The binder covers a patch of strands and adjoining loops on peptidase S1 and S6 chymotrypsin/Hap from Burkholderiaceae, where leucines and a phenylalanine lie among polar and charged side chains. The binder itself is a helical miniprotein of 71 residues. Every structure and binding outcome here comes from computation, not from experiment.

Target sequence, possibly one domain of the protein: MHPLTDAERRKSDLPQGLMVESTPEGAAKAGIQPGDIVLGVNDALVESQEKLAAATSTTGKKVSLLIQRNRARSFVSVDLK

Starting binder: SSLLERMKALFLKEAPEKFKKDGKEIFDEVEKEEGTDLSMEQIKEIMAKKFDKVGLEALLAMAKVISKIEN

The predicted pose of the binder on its target:
């Protein structure tokens, strides 16, 4: 994952987010794809992979992601075990 | 109580106060339009569209509710 570049922010009309470059097995099983933009985790916007990692370390069995794909927002839950 | 009703109660309990009115209206609208026998995946799909109209922070409040129900 990487923070959105200026070009990516312009294309997506988003102020911030994490671009998904590849999907580890757990994220792929949840339906996350390369090219998705992670906007938030639970009740927090994410601007860095460190914030995403911190949220996953304090969450129980699943984490709820807010993503954008093809200009549509979706809730996606990812198993952490 | 139904999954939708449990989520409504949790949203009204835990969401920031500024979204509780909008959240209540959305939950009541969904119950009226779709009924109460929705799956979690149906609720996620519907609520992403409804809460998107309120704003990004409201979407995040809903994401937290989903996380709590699923944990």
């Amino acid at each position: 994952m990487h923070p959105l570049t200026d070009a990516e922010r312009r294309k997506s009309d988003l102020p911030q987010g994490l671009m998904v470059e590849s999907t580890p097995e757990g994220a792929a099983k949840a339906g996350i794809q390369p090219g998705d933009i992670v906007l938030g985790v639970n009740d927090a916007l994410v601007e860095s992979q460190e914030k995403l990692a911190a949220a996953t370390s304090t969450t129980g069995k699943k984490v709820s992601l807010l993503i954008q794909r093809n200009r549509a927002r979706s809730f996606v839950s990812v198993d952490l075990k | 109580s139904s999954l939708l009703e449990r989520m409504k109660a949790l949203f009204l309990k835990e969401a920031p106060e500024k979204f509780k009115k909008d959240g209540k209206e959305i939950f009541d609208e969904v119950e009226k339009e779709e009924g109460t026998d929705l799956s979690m995946e149906q609720i996620k799909e519907i609520m992403a569209k409804k809460f998107d109209k309120v704003g990004l922070e409201a979407l995040l409040a809903m994401a937290k509710v989903i996380s709590k129900i699923e944990n």

Each variant is made from, and compared with, the best design so far, called the template. All swaps are in the binder, which meets the target mainly through helices 3 and 4.

What does L60M/S67N do on helix 4, where Leu60 rests against the target's Asp43, Ala44, Leu45 and Leu66, and Ser67 hydrogen-bonds to its Asn42?

Result: Predicted affinity increases, and this variant becomes the template. Met60 also reaches target Gly40, while Asn67 keeps the Asn42 bond and adds one to the backbone of target Lys62. These gains may outweigh a salt bridge lost between binder Lys64 and Asp43.

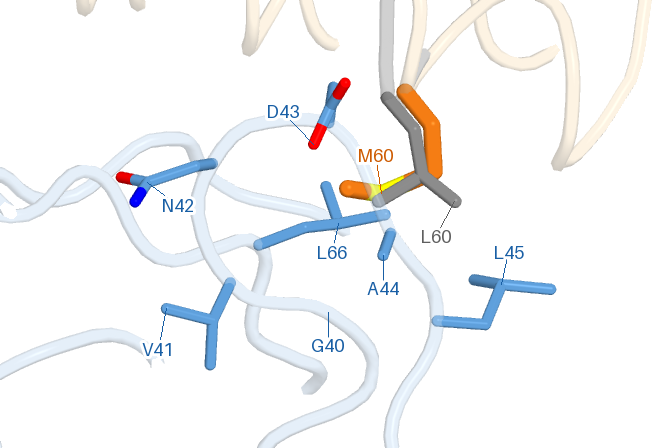
L60M near Gly40, Asp43, Leu45 and Leu66, with the old side chain gray, the new one orange and target residues blue. The close-ups each come from a single predicted structure, whose polar contacts are dashed; the text counts only contacts that most of the models share.

How does L56Y/M60Y fare, given that Leu56 on helix 4 touches target Leu45, and Met60 lies against Leu45, Leu66 and their neighbors?

Result: Computed binding goes down sharply. Tyr56 meets the target's Leu14, Pro15 and Arg73. Tyr60 bonds to the backbone of target Leu39 but gives up Gly40, Asp43 and Ala44. Binder Leu59 and Asn67 also lose contacts, suggesting that the rings displace the helix.

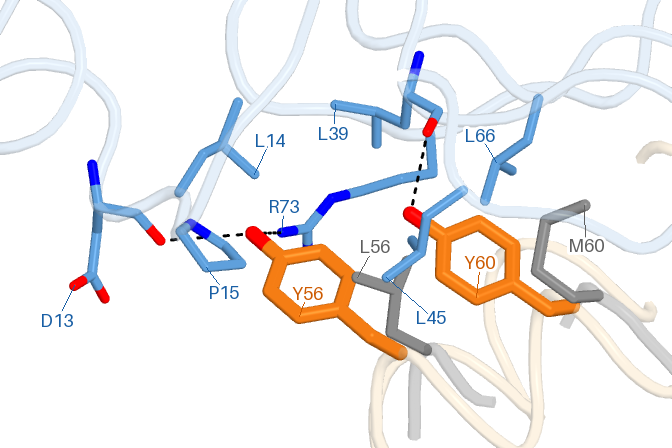
M60Y and L56Y near target Leu14, Pro15, Leu39, Leu45 and Arg73.

Binder Ala63 touches target Phe75, Asn67 bonds to target Asn42 and Lys62, and the terminal Asn71 bonds to the backbone of target Lys61 and Lys62. What follows from A63Y/N67Y/N71Y?

Result: The variant is far inferior by the score. It cannot be placed reliably on the target, so crowding by the three rings is only a guess.

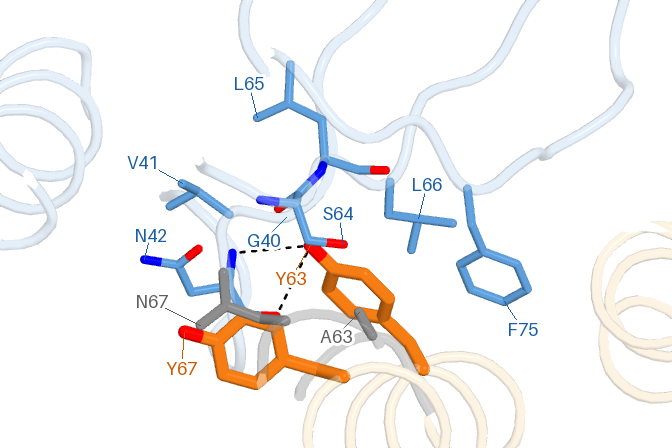
A63Y and N67Y near target Asn42, Ser64, Leu66 and Phe75.

What about L59F/N67R, which replaces a helix 4 leucine lying on the target's Leu66, Arg73 and Phe75, and the asparagine bonded to its Asn42 and Lys62?

Result: The pair is predicted to be strongly deleterious. No dependable structure of the complex emerges. Both new side chains are larger, and either might fit poorly.

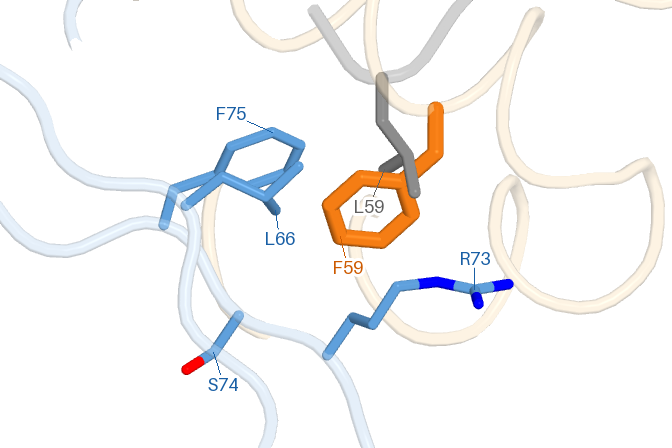
L59F near target Leu66, Arg73, Ser74 and Phe75.

On helix 4, Lys64 touches target Asp43 and Ile66 touches target Phe75. What is the effect of K64L/I66H?

Result: Predicted affinity decreases greatly. Both new residues keep the same partners, and binder Ala63 gains a backbone bond to target Ser64, so the contacts do not explain the drop. Leucine may miss lysine's attraction to Asp43, or histidine may be too polar for Phe75.

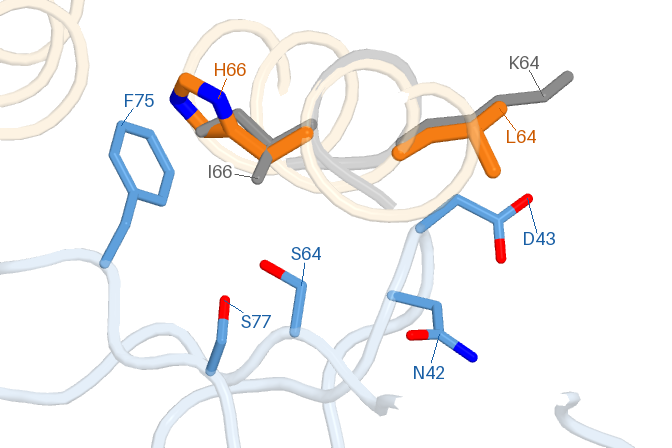
I66H and K64L near target Asp43, Ser64 and Phe75.

How does binding respond to L56N/M60D/I66L, when Leu56 and Met60 share target Leu45, Met60 also meets target Asp43 and Leu66, and Ile66 leans on target Phe75?

Result: By the model, this variant is much less likely to bind. Its position on the target is uncertain. Aspartate among leucines and beside another aspartate is a plausible cause, though the other swaps may contribute.

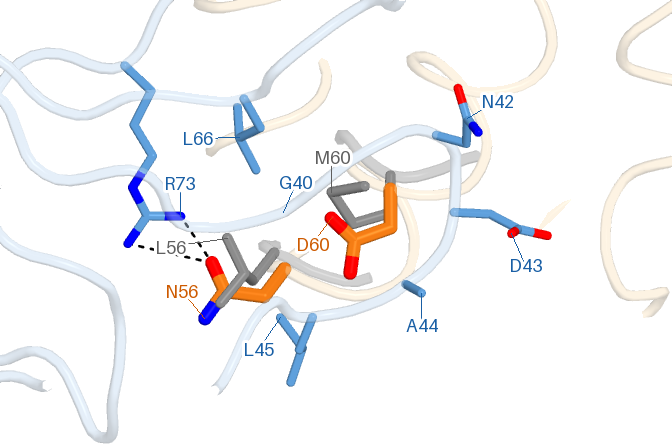
M60D and L56N near target Asp43, Leu45, Leu66 and Arg73.

Asp52 on helix 3 forms a salt bridge with target Arg73, while Met62 and Ala63 on helix 4 touch target Phe75. What does D52E/M62I/A63I bring?

Result: The set is predicted to be neutral, and the template stays. Glu52 touches Arg73 without the salt bridge, Ile62 keeps Phe75, and Ile63 adds the target's Val41, Asn42, Ser64, Leu65 and Leu66. Gains and losses may cancel, or the extra contacts may be worth little.

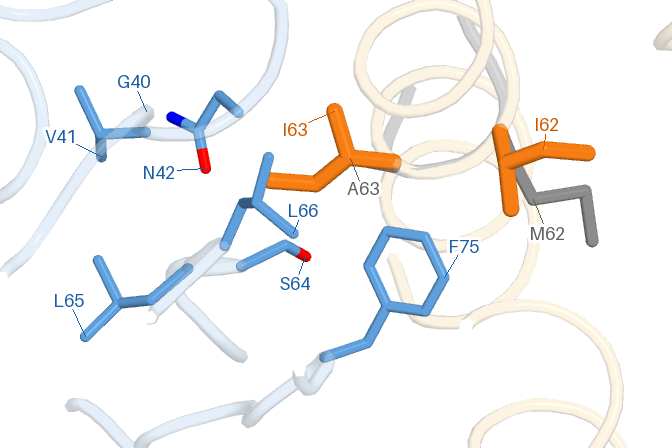
A63I and M62I near target Val41, Asn42, Leu66 and Phe75.

What happens with L56F/M60Y/A63W, where Leu56 and Met60 cover target Leu45 and Ala63 faces target Phe75?

Result: Computed binding goes down. Phe56 touches the target's Leu45 and Leu66, Tyr60 bonds to its Asp43 backbone, and Trp63 spreads widely and bonds to its Ser64. However, position 60 loses most of its packing, and binder Leu59, Lys64 and Asn67 lose contacts, so the added bulk probably disturbs the fit.

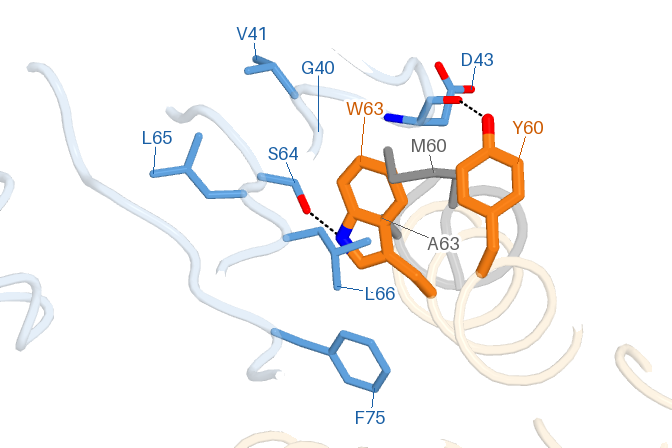
A63W and M60Y near target Asp43, Ser64, Leu66 and Phe75.

With Ile66 against target Phe75 and Asn67 bonded to target Asn42 and Lys62, how does I66W/N67E compare?

Result: The score rates it far inferior, and the model finds no convincing arrangement. Tryptophan may be too large, or glutamate may fail to replace asparagine, whose side chain can donate hydrogen bonds.

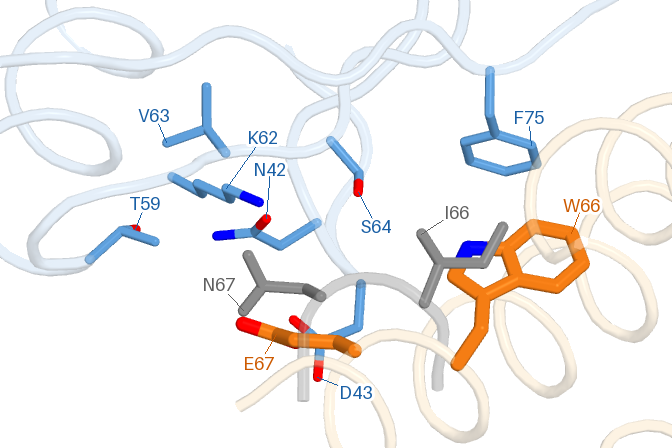
N67E and I66W near target Asn42, Lys62, Ser64 and Phe75.

On helix 3, Met47 grazes target Phe75, Ala48 sits against that ring, and Asp52 pairs with target Arg73. What comes of M47E/A48S/D52N?

Result: A large decrease in predicted affinity follows. Glu47 makes no lasting target contact, Ser48 still touches Phe75, and Asn52 holds Arg73 by a hydrogen bond in place of the salt bridge. Binder Asn67 loses its bond to target Asn42. Greater polarity around Phe75 may be part of the cost.

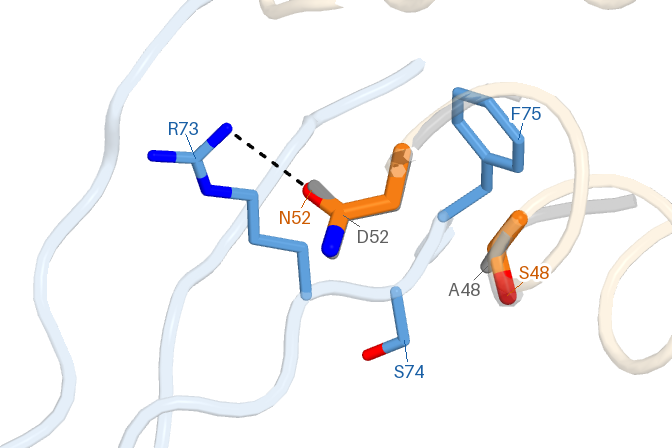
A48S and D52N near target Arg73, Ser74 and Phe75.

What does L56M/N67S do, given Leu56's contact with target Leu45 and Asn67's bonds to target Asn42 and Lys62?

Result: Computed binding is essentially unchanged, so the template is kept. Met56 still touches Leu45, and Ser67 bonds to Asn42 but not Lys62. That backbone bond therefore seems dispensable, unless Met56 compensates.

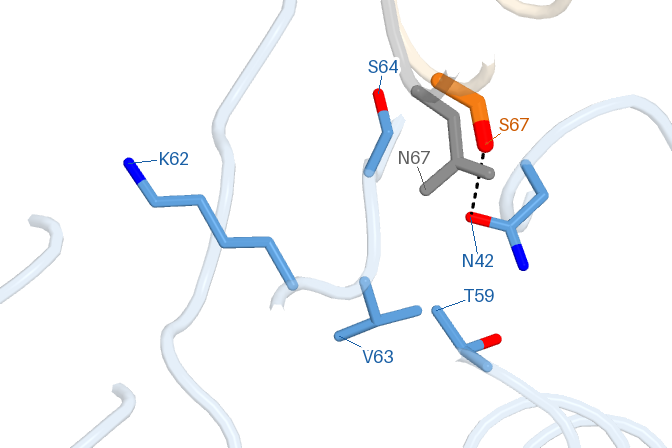
N67S near target Asn42, Lys62 and Ser64.

Glu34 on helix 2 has no regular target partner, Asp52 pairs with target Arg73, and Leu56 touches target Leu45. How does E34Y/D52E/L56I fare?

Result: The swaps are predicted to be beneficial, and all three enter the template. Tyr34 likewise has no regular partner, Glu52 touches Arg73 without a salt bridge, and Ile56 keeps Leu45. These contacts leave the gain unexplained.

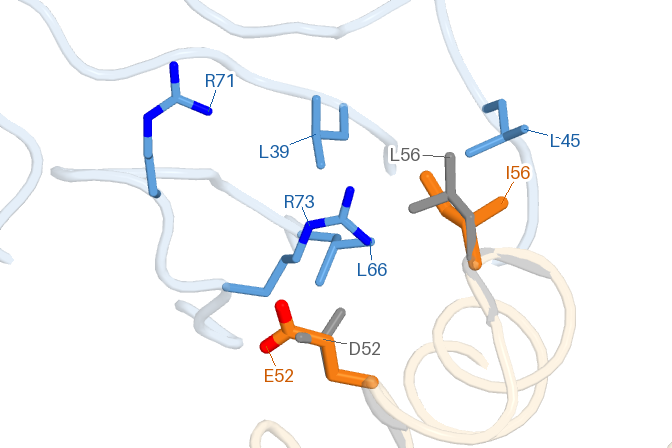
L56I and D52E near target Leu39, Leu45 and Arg73.

What follows from L59S/M60L, where Leu59 lies on the target's Leu66, Arg73 and Phe75, and Met60 on its Gly40, Asp43, Ala44, Leu45 and Leu66?

Result: The variant is superior by the score and becomes the template. Ser59 touches only Leu66, and Leu60 keeps all of methionine's partners but Ala44. Binder Ile56 trades Leu45 for target Pro15 and Arg73, Ala48 gains target Ser74, and Asn67 loses contact with target Ser64. A smaller residue at 59 may let the helices settle differently, but neither swap is tested alone.

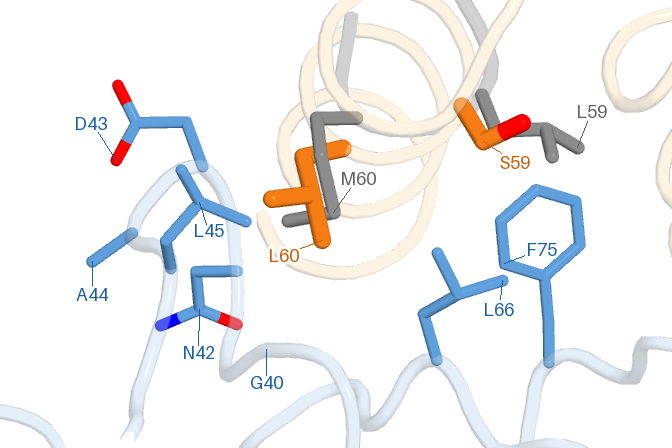
M60L and L59S near target Gly40, Leu45, Leu66 and Phe75.

Ala48 now meets the target's Ser74 and Phe75, and Leu60 its Gly40, Asp43, Leu45 and Leu66. What is the effect of A48Y/L60A?

Result: Binding becomes much less likely, by the model, and no trustworthy placement is found. Tyrosine may crowd a close approach, while alanine may leave the target's leucines uncovered.

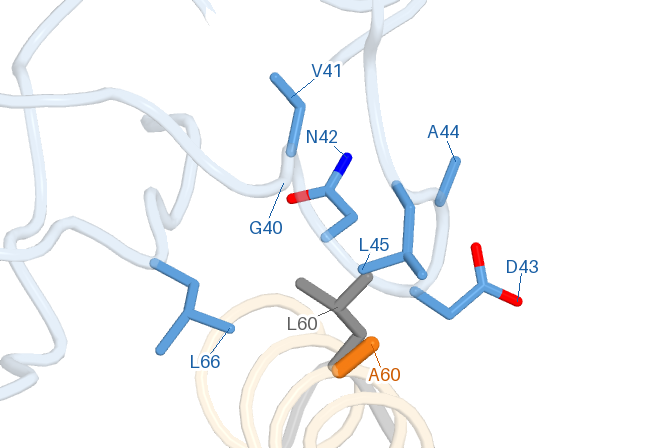
L60A near target Gly40, Asp43, Leu45 and Leu66.

How does L60N/A63N compare, when Leu60 covers target Leu45 and Leu66, and Ala63 touches target Asn42 and Phe75 and makes a backbone bond to target Ser64?

Result: Computed binding goes down steeply. Asn60 only brushes its surroundings, while Asn63 hydrogen-bonds to Ser64 and the Asn42 backbone. The new bonds probably cannot repay the lost nonpolar packing and the cost of stripping water from the amides.

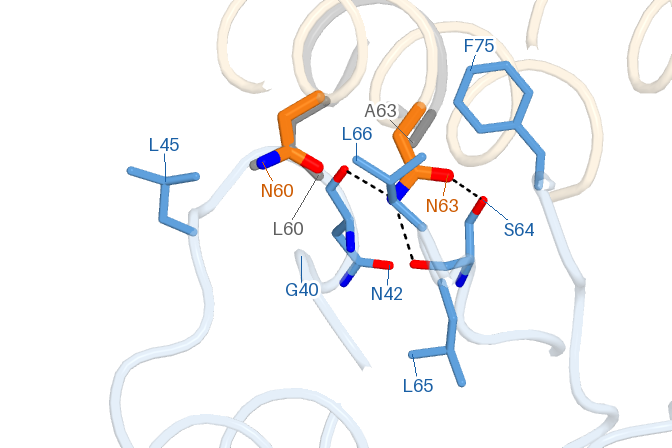
A63N and L60N near target Asn42, Leu45, Ser64 and Leu66.

What happens with M47K/E70K, where Met47 skims target Phe75 and Glu70 on helix 4 hydrogen-bonds to target Ser77?

Result: The change is predicted to be highly deleterious. The modelled complex is too uncertain to read for contacts. Lysine's side chain cannot accept a hydrogen bond as glutamate's does, and its charge may repel nearby target Lys62.

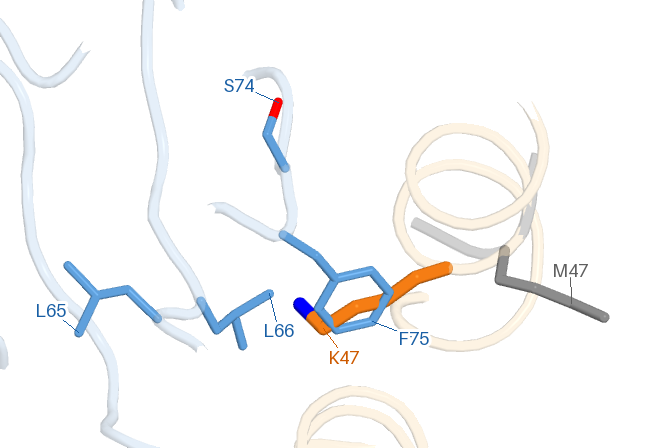
M47K near target Leu66, Ser74 and Phe75, with the variant laid onto the template's pose.

The best design overall is the template reached with L59S/M60L. It differs from the start by E34Y/D52E/L56I/L59S/S67N, position 60 having returned to leucine. Its predicted binding is far better than the start's, and its interface is modelled with confidence.

Final binder: SSLLERMKALFLKEAPEKFKKDGKEIFDEVEKEYGTDLSMEQIKEIMAKKFEKVGIEASLAMAKVINKIEN

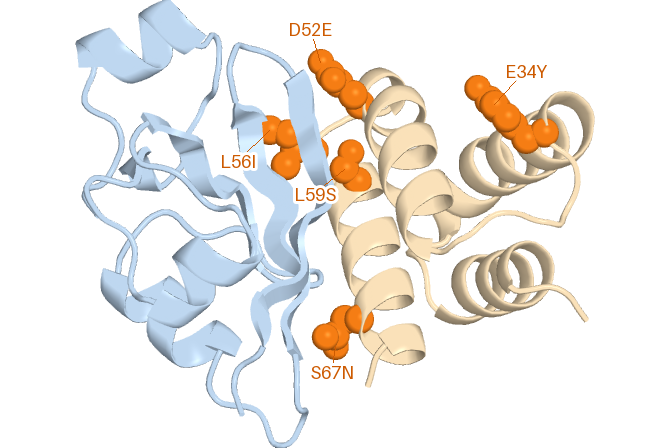
The final complex, with the target pale blue, the binder pale orange and side chains that differ from the start as orange spheres.

Because every variant combines swaps, lessons about single positions are inferences. The predictions favor a nonpolar core with leucine or methionine at binder position 60, against the target's Leu45 and Leu66. Every variant with tyrosine, alanine, aspartate or asparagine there is inferior. Around target Phe75, they favor alanine at 48 and 63, methionine at 62 and isoleucine at 66, with isoleucine apparently tolerated at 62 and 63. Position 56 suits leucine, methionine or isoleucine, 59 can be as small as serine, and 52 needs no salt bridge to target Arg73.

At the rim, the predictions favor asparagine or serine at 67, facing target Asn42. The best design also keeps Lys64 paired with target Asp43, Lys44 and Glu70 bonded to target Ser77, and Asn71 bonded to the backbone of target Lys61 and Lys62. The changes to avoid, by the model, are new aromatic rings on the contact face, polar residues at 60, and charged ones at 47 or 67.